# Substitutions in a minibinder against a Mastigocoleus DUF1830 protein

The binder covered a surface where strands, a short loop and a long helix met on the target, a DUF1830 domain-containing protein from Mastigocoleus. Aromatic and aliphatic side chains lay there among polar and charged ones. All structures and outcomes described here were computed, not measured.

Target sequence: MTQKFQAGQIVYLQEGDTRLYAEVIQVVASRQLCWVRPLFLEVKSGDEEPQITGLQEAFDLLWSISLFYPALDVEVINSICQISQEGSKSEMTPSICKQKLNEFIHRVWQSQKNANLSDEK

Starting binder, 89 residues: SREAREAFVKALEDPDFDKIFIRKLKEEIKKGKFTEEVLKEIFGKTEYYKEIFELLKKIEGMSEEEAEKLYRENLIAFSKIILYLFLPQ

Backbone model:
Amino acid sequence: MTQKFQAGQIVYLQEGDTRLYAEVIQVVASRQLCWVRPLFLEVKSGDEEPQITGLQEAFDLLWSISLFYPALDVEVINSICQISQEGSKSEMTPSICKQKLNEFIHRVWQSQKNANLSDEK
Amino acid sequence: SREAREAFVKALEDPDFDKIFIRKLKEEIKKGKFTEEVLKEIFGKTEYYKEIFELLKKIEGMSEEEAEKLYRENLIAFSKIILYLFLPQ
Repeated sequence: MTQKFQAGQIVYLQEGDTRLYAEVIQVVASRQLCWVRPLFLEVKSGDEEPQITGLQEAFDLLWSISLFYPALDVEVINSICQISQEGSKSEMTPSICKQKLNEFIHRVWQSQKNANLSDEK
Repeated sequence: SREAREAFVKALEDPDFDKIFIRKLKEEIKKGKFTEEVLKEIFGKTEYYKEIFELLKKIEGMSEEEAEKLYRENLIAFSKIILYLFLPQ
């Protein structure tokens, strides 16, 4: 009946202090899957300003739609502005962006395995 | 391409997609498609690709039904493999 997200919508996935923000490319409702294109990682540690890593040209992801939450437009706009202001100071290569994204996904997978345990194994 | 994307979405909507994927995955594993170098390229040069390598070795020795169960329990890990197999870069 209800489709949780729409193509073009910005969503996020959080693990620990890190959020992955991504654009929905396609929803596959019959399979409860969401095809997304990463935009940036946001690391918010303690009371400091969030650290933002742009992920342009990394790689797409296909994940369960239940892992994502809607992003507010203001959250995305503020982060994009921060990336633009810092772009001339930071030189992130596609290889480094890909590595950071892979490290995040790996932590999500490990966290998901731990969350599936009701008690100690 | 748009044609590849539309075909991929239609495949994902097939109620038998899990069986189709597992059969294709096992075939590609048997052909030797998933070397450690390929997995490093997809998953990075960390413990991640090593965990995937071991997972795929388990898949090779499992029945299709057992492999489907393992796939569902580890969907995040297999999502990149799905994209790699159905939307090659």

The binder's first helix lay against the target's Gln26, Val28 and Trp35, its fourth against His106 and Trp109, and its sixth along Phe59 to Trp63. Each mutant was made from the running best and compared with it.

## Arginine 5 to tyrosine, leucine 75 to asparagine

Set against the running best, this mutant was predicted to be an equivalent binder. Tyr5 kept arginine's packing on target Trp35 and added a hydrogen bond to Gln26. Asn75 traded marginal contacts for a hydrogen bond to target Gln112. The new bonds brought no net benefit, so neither substitution was kept.

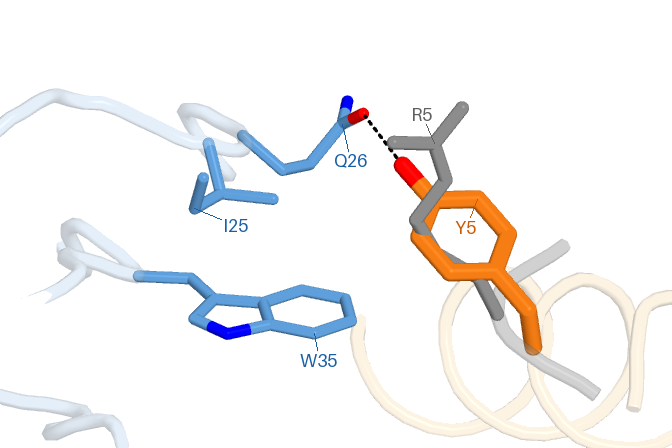
Arginine 5 to tyrosine, with the old side chain gray, the new one orange, and target Ile25, Gln26 and Trp35 blue. Here and below, any dashes link polar atoms that lie close in one sampled model; the text goes by what most predictions agree on, which may be fewer bonds.

## Glycine 44 to asparagine, tyrosine 48 to lysine

For this mutant, binding probably deteriorated sharply. Tyr48 had rested against target Asn102, Ile105, His106 and Trp109, whereas Lys48 packed only on His106. Asn44 gained contacts with target Lys98 and Asn102, but losing the broad aromatic face likely mattered more.

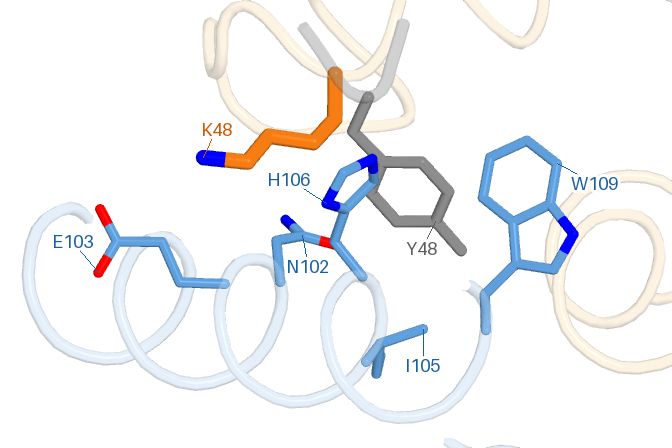
Tyrosine 48 to lysine, beside target Asn102, Glu103, Ile105, His106 and Trp109.

## Glutamate 51 to isoleucine

This substitution amounted to a predicted downgrade. Isoleucine preserved the packing on target His106 and Trp109, but could not form glutamate's hydrogen bonds to His106 and Gln110 or its salt bridge to Lys113. Those polar links apparently mattered.

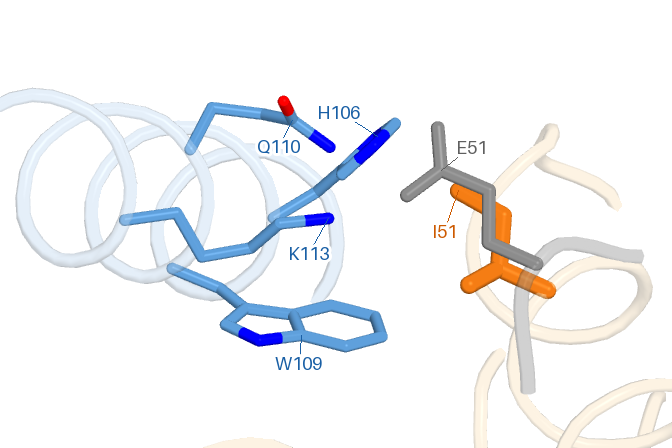
Glutamate 51 to isoleucine, beside target His106, Trp109, Gln110 and Lys113.

## Glutamate 13 to methionine, leucine 55 to valine

With these substitutions, recognition of the target was expected to continue unaltered. Met13, like glutamate, only grazed target Val28, Ser30 and Arg31, and the shorter Val55 still reached target Trp109. The starting design remained the running best.

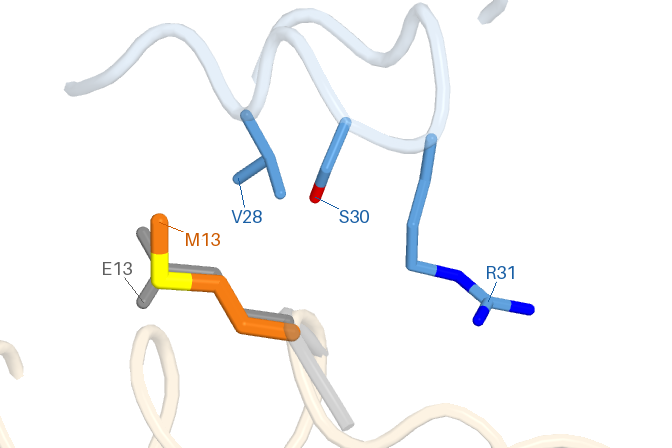
Glutamate 13 to methionine, beside target Val28, Ser30 and Arg31.

## Phenylalanine 8 to tyrosine, tyrosine 48 to arginine

Once the binder acquired this pair, the complex was predicted to be far less stable. Phe8 had packed on target Trp35, and Tyr48 on the long helix. The mutant could not be placed reliably, so its contacts were unknown. A positive side chain replacing the ring at 48 was a plausible cause, but so was the hydroxyl added at 8.

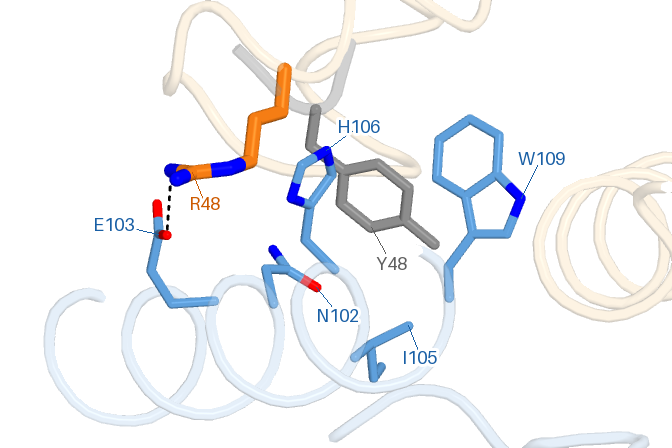
Tyrosine 48 to arginine, beside target Asn102, Glu103, Ile105, His106 and Trp109.

## Phenylalanine 43 to leucine, tyrosine 48 to histidine, lysine 80 to tyrosine, leucine 83 to asparagine

These substitutions left a weaker predicted binder. The smaller, more polar His48 lost target Ile105 and Trp109, although Tyr80 picked up Ile105. Asn83 exchanged packing on target Asp60 and Leu61 for contact with Phe59 and a hydrogen bond to Asp60's backbone. Leu43's backbone bonded to target Asn102. Reduced hydrophobic contact at 48 or 83 may have outweighed the gains.

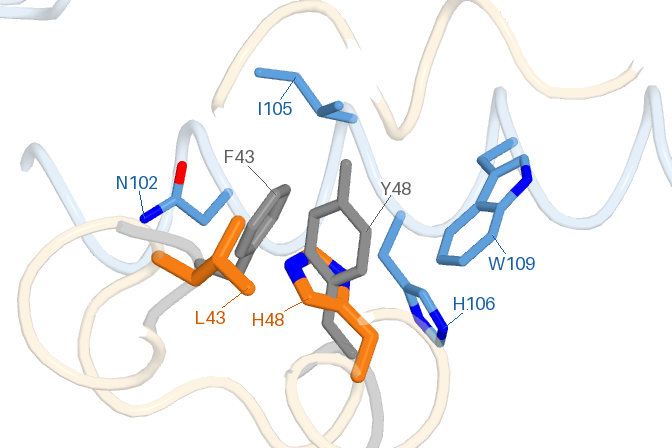
Tyrosine 48 to histidine and phenylalanine 43 to leucine, beside target Asn102, Ile105, His106 and Trp109.

## Glutamate 41 to serine, phenylalanine 43 to tyrosine

Against the running best, this mutant was modelled as an equivalent binder and was not kept. Ser41 brushed target Phe59, where glutamate had no steady partner, and either ring at 43 only skimmed target Asn102. Both positions seemed peripheral.

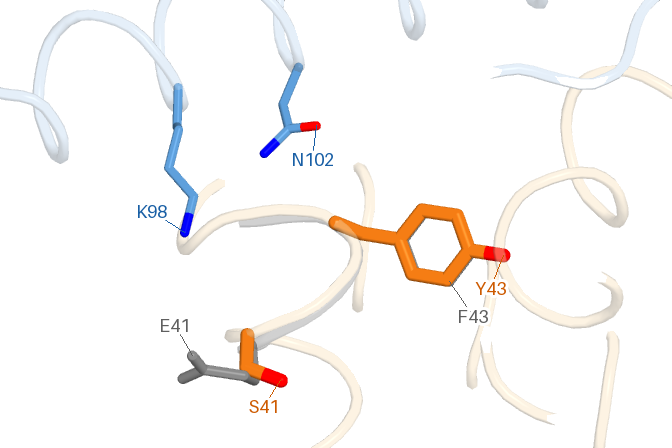
Phenylalanine 43 to tyrosine and glutamate 41 to serine, beside target Lys98 and Asn102.

## Leucine 12 to valine, isoleucine 76 to valine

Binding probably persisted unchanged, and the running best stood. Val12 still packed on target Val28 and Leu62, and Val76 on target Trp63, Val108, Trp109 and Gln112. Slightly smaller branched side chains apparently sufficed at both sites.

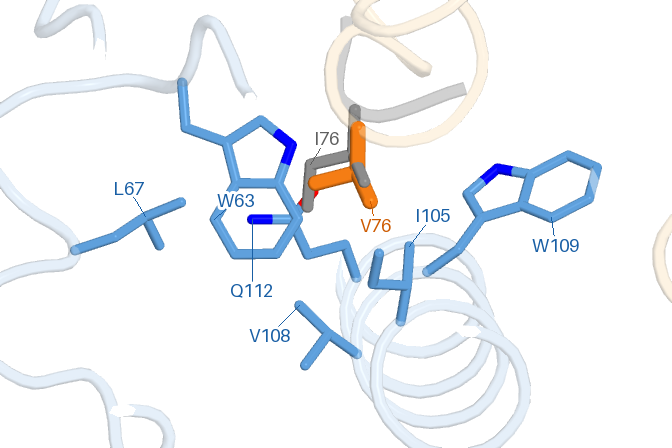
Isoleucine 76 to valine, beside target Trp63, Leu67, Ile105, Val108, Trp109 and Gln112.

## Tyrosine 48 to phenylalanine

This substitution was a predicted upgrade and gave a new running best. The ring kept target Ile105, His106 and Trp109 while losing Asn102. The contacts alone did not explain the gain. Tyrosine's hydroxyl had made no hydrogen bond to the target, so removing it perhaps spared the cost of stripping away its water.

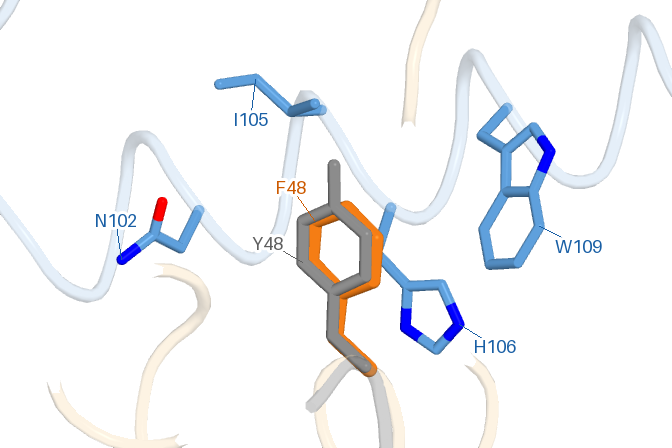
Tyrosine 48 to phenylalanine, beside target Asn102, Ile105, His106 and Trp109.

## Isoleucine 42 to phenylalanine, lysine 45 to serine, phenylalanine 48 to glycine, isoleucine 76 to glycine

With these substitutions, recognition was expected to deteriorate greatly. Positions 42 and 45 lost only faint contacts. The glycines, however, removed side chains that had both packed on target Trp109, and Gly76 also gave up close contact with target Trp63, Leu67, Val108 and Gln112. The resulting gaps were the likely cause, though glycine can also destabilize helices.

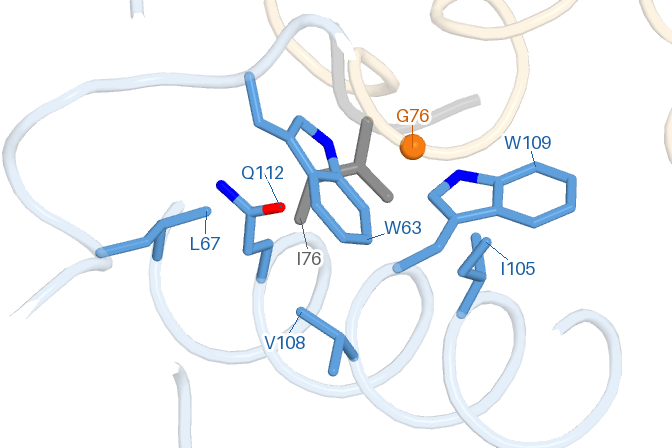
Isoleucine 76 to glycine, beside target Trp63, Leu67, Ile105, Val108, Trp109 and Gln112.

## Arginine 5 to phenylalanine, alanine 77 to glutamate

With this pair, the modelled complex was much less stable, and no trustworthy arrangement emerged. Arg5 had packed on target Trp35, near the like-charged Arg37, and Ala77 on target Trp109. Since a ring at 5 had been tolerated earlier, the larger, charged Glu77 was the likelier cause, though it was not tested alone.

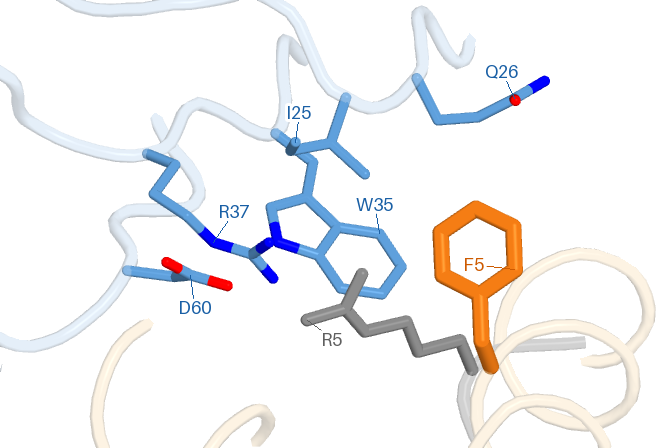
Arginine 5 to phenylalanine, beside target Ile25, Gln26, Trp35, Arg37 and Asp60.

## Phenylalanine 17 to leucine, glutamate 51 to methionine

These substitutions left the binder weaker in the prediction. Leu17 maintained the packing on target Arg31. Met51 still lay against target Trp109 but lost the polar links to His106, Gln110 and Lys113. As with isoleucine, hydrophobic contact seemed a poor replacement for the carboxylate.

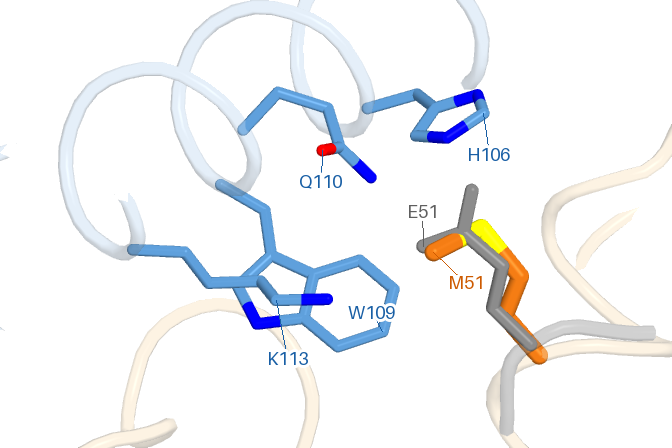
Glutamate 51 to methionine, beside target His106, Trp109, Gln110 and Lys113.

## Glutamate 73 to aspartate

This mutant was computed to bind about as well as the running best and was not kept. A hydrogen bond from the binder's backbone to target Asn116 gave way to glancing contact with Gln112 and Asn116, suggesting that the bond contributed little.

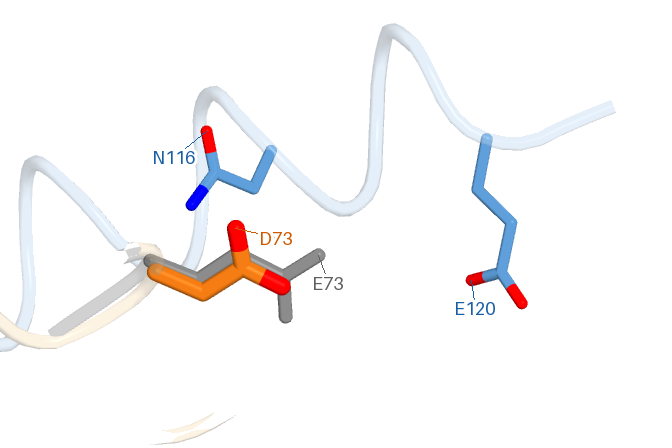
Glutamate 73 to aspartate, beside target Asn116 and Glu120.

## Threonine 46 to asparagine, lysine 80 to glutamine

Binding probably improved, and both substitutions were carried forward. Asn46, like threonine, only brushed target Gln99 and Glu103. Gln80 kept the packing on target Phe59 but lost lysine's hydrogen bond to Asn102. These contacts did not account for the gain, although a neutral amide might be easier to bury than lysine's charge.

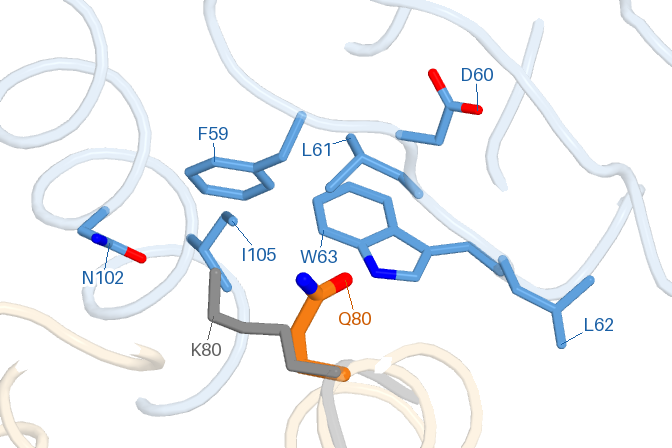
Lysine 80 to glutamine, beside target Phe59 to Trp63, Asn102 and Ile105.

## Leucine 12 to glycine

This substitution was a large predicted downgrade. Leucine had packed on target Val28, Arg31 and Leu62, whereas glycine offered only a backbone hydrogen bond to Arg31. Given that valine had been tolerated, the site apparently needed some hydrophobic bulk.

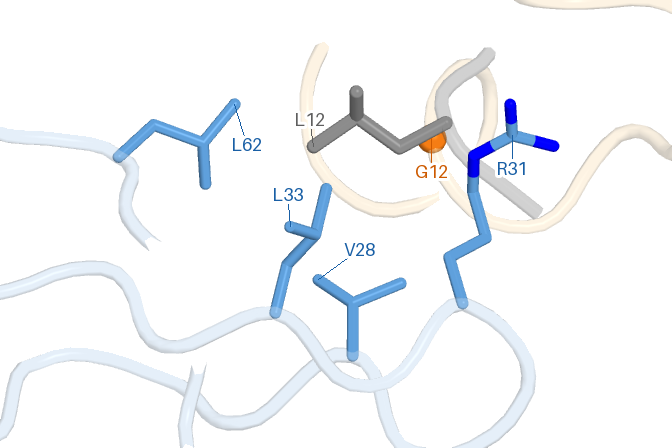
Leucine 12 to glycine, beside target Val28, Arg31, Leu33 and Leu62.

## Glutamate 28 to glutamine, isoleucine 42 to leucine, isoleucine 52 to valine, leucine 75 to phenylalanine

With these substitutions, recognition was expected to improve, and all were carried forward. Phe75 packed on target Leu33, which leucine had scarcely reached. Leu42's backbone hydrogen-bonded to target Asn102, Val52 stayed on target Trp109, and Gln28 remained without a steady partner. Binder Glu41 also gained a salt bridge to target Lys98. No single substitution could be credited.

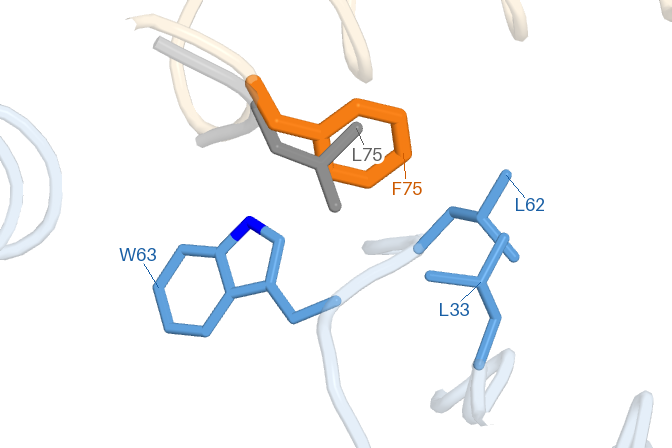
Leucine 75 to phenylalanine, beside target Leu33, Leu62 and Trp63.

## Isoleucine 76 to tryptophan

Once the binder acquired tryptophan here, the complex was predicted to be less stable. Trp76 retained target Trp63, Trp109 and Gln112 but lost Val108. The broad ring probably could not settle as deeply as isoleucine or valine.

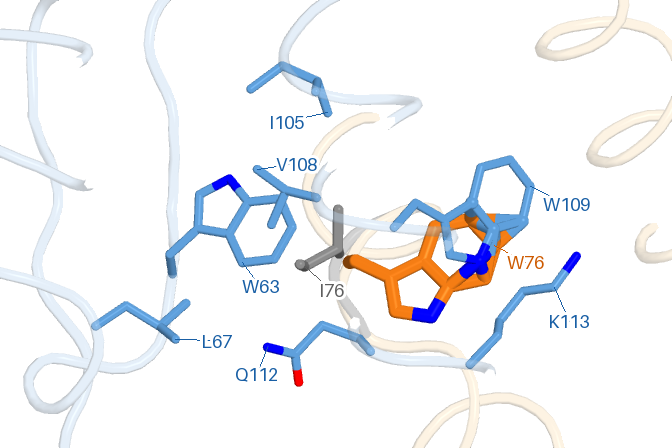
Isoleucine 76 to tryptophan, beside target Trp63, Leu67, Ile105, Val108, Trp109, Gln112 and Lys113.

## The overall best design

The best design carried Gln28, Leu42, Asn46, Phe48, Val52, Phe75 and Gln80. It was predicted to bind far better than the start, with a confidently modelled interface.

Final sequence: SREAREAFVKALEDPDFDKIFIRKLKEQIKKGKFTEEVLKELFGKNEFYKEVFELLKKIEGMSEEEAEKLYRENFIAFSQIILYLFLPQ

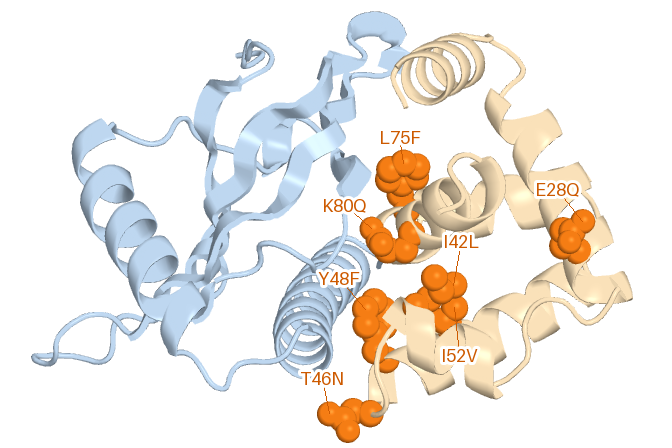
The final complex, with the target pale blue, the binder pale orange, and side chains differing from the start as orange spheres.

## What this target wants from a binder

The predictions favored hydrophobic packing around target Trp109, which binder positions 48, 52, 55, 76 and 77 all met. Phenylalanine did best at 48, and isoleucine or valine suited 76. Binder position 12 called for leucine or valine against target Val28 and Leu62, while 51 called for glutamate to engage target His106, Gln110 and Lys113. Phe75 and Gln80 belonged to improved designs, but only alongside other substitutions.

The predictions disfavored glycine at 12, tryptophan at 76 and hydrophobic replacements at 51. Less certainly, because these came in combinations, they argued against lysine, arginine, histidine or glycine at 48, glycine at 76 and glutamate at 77.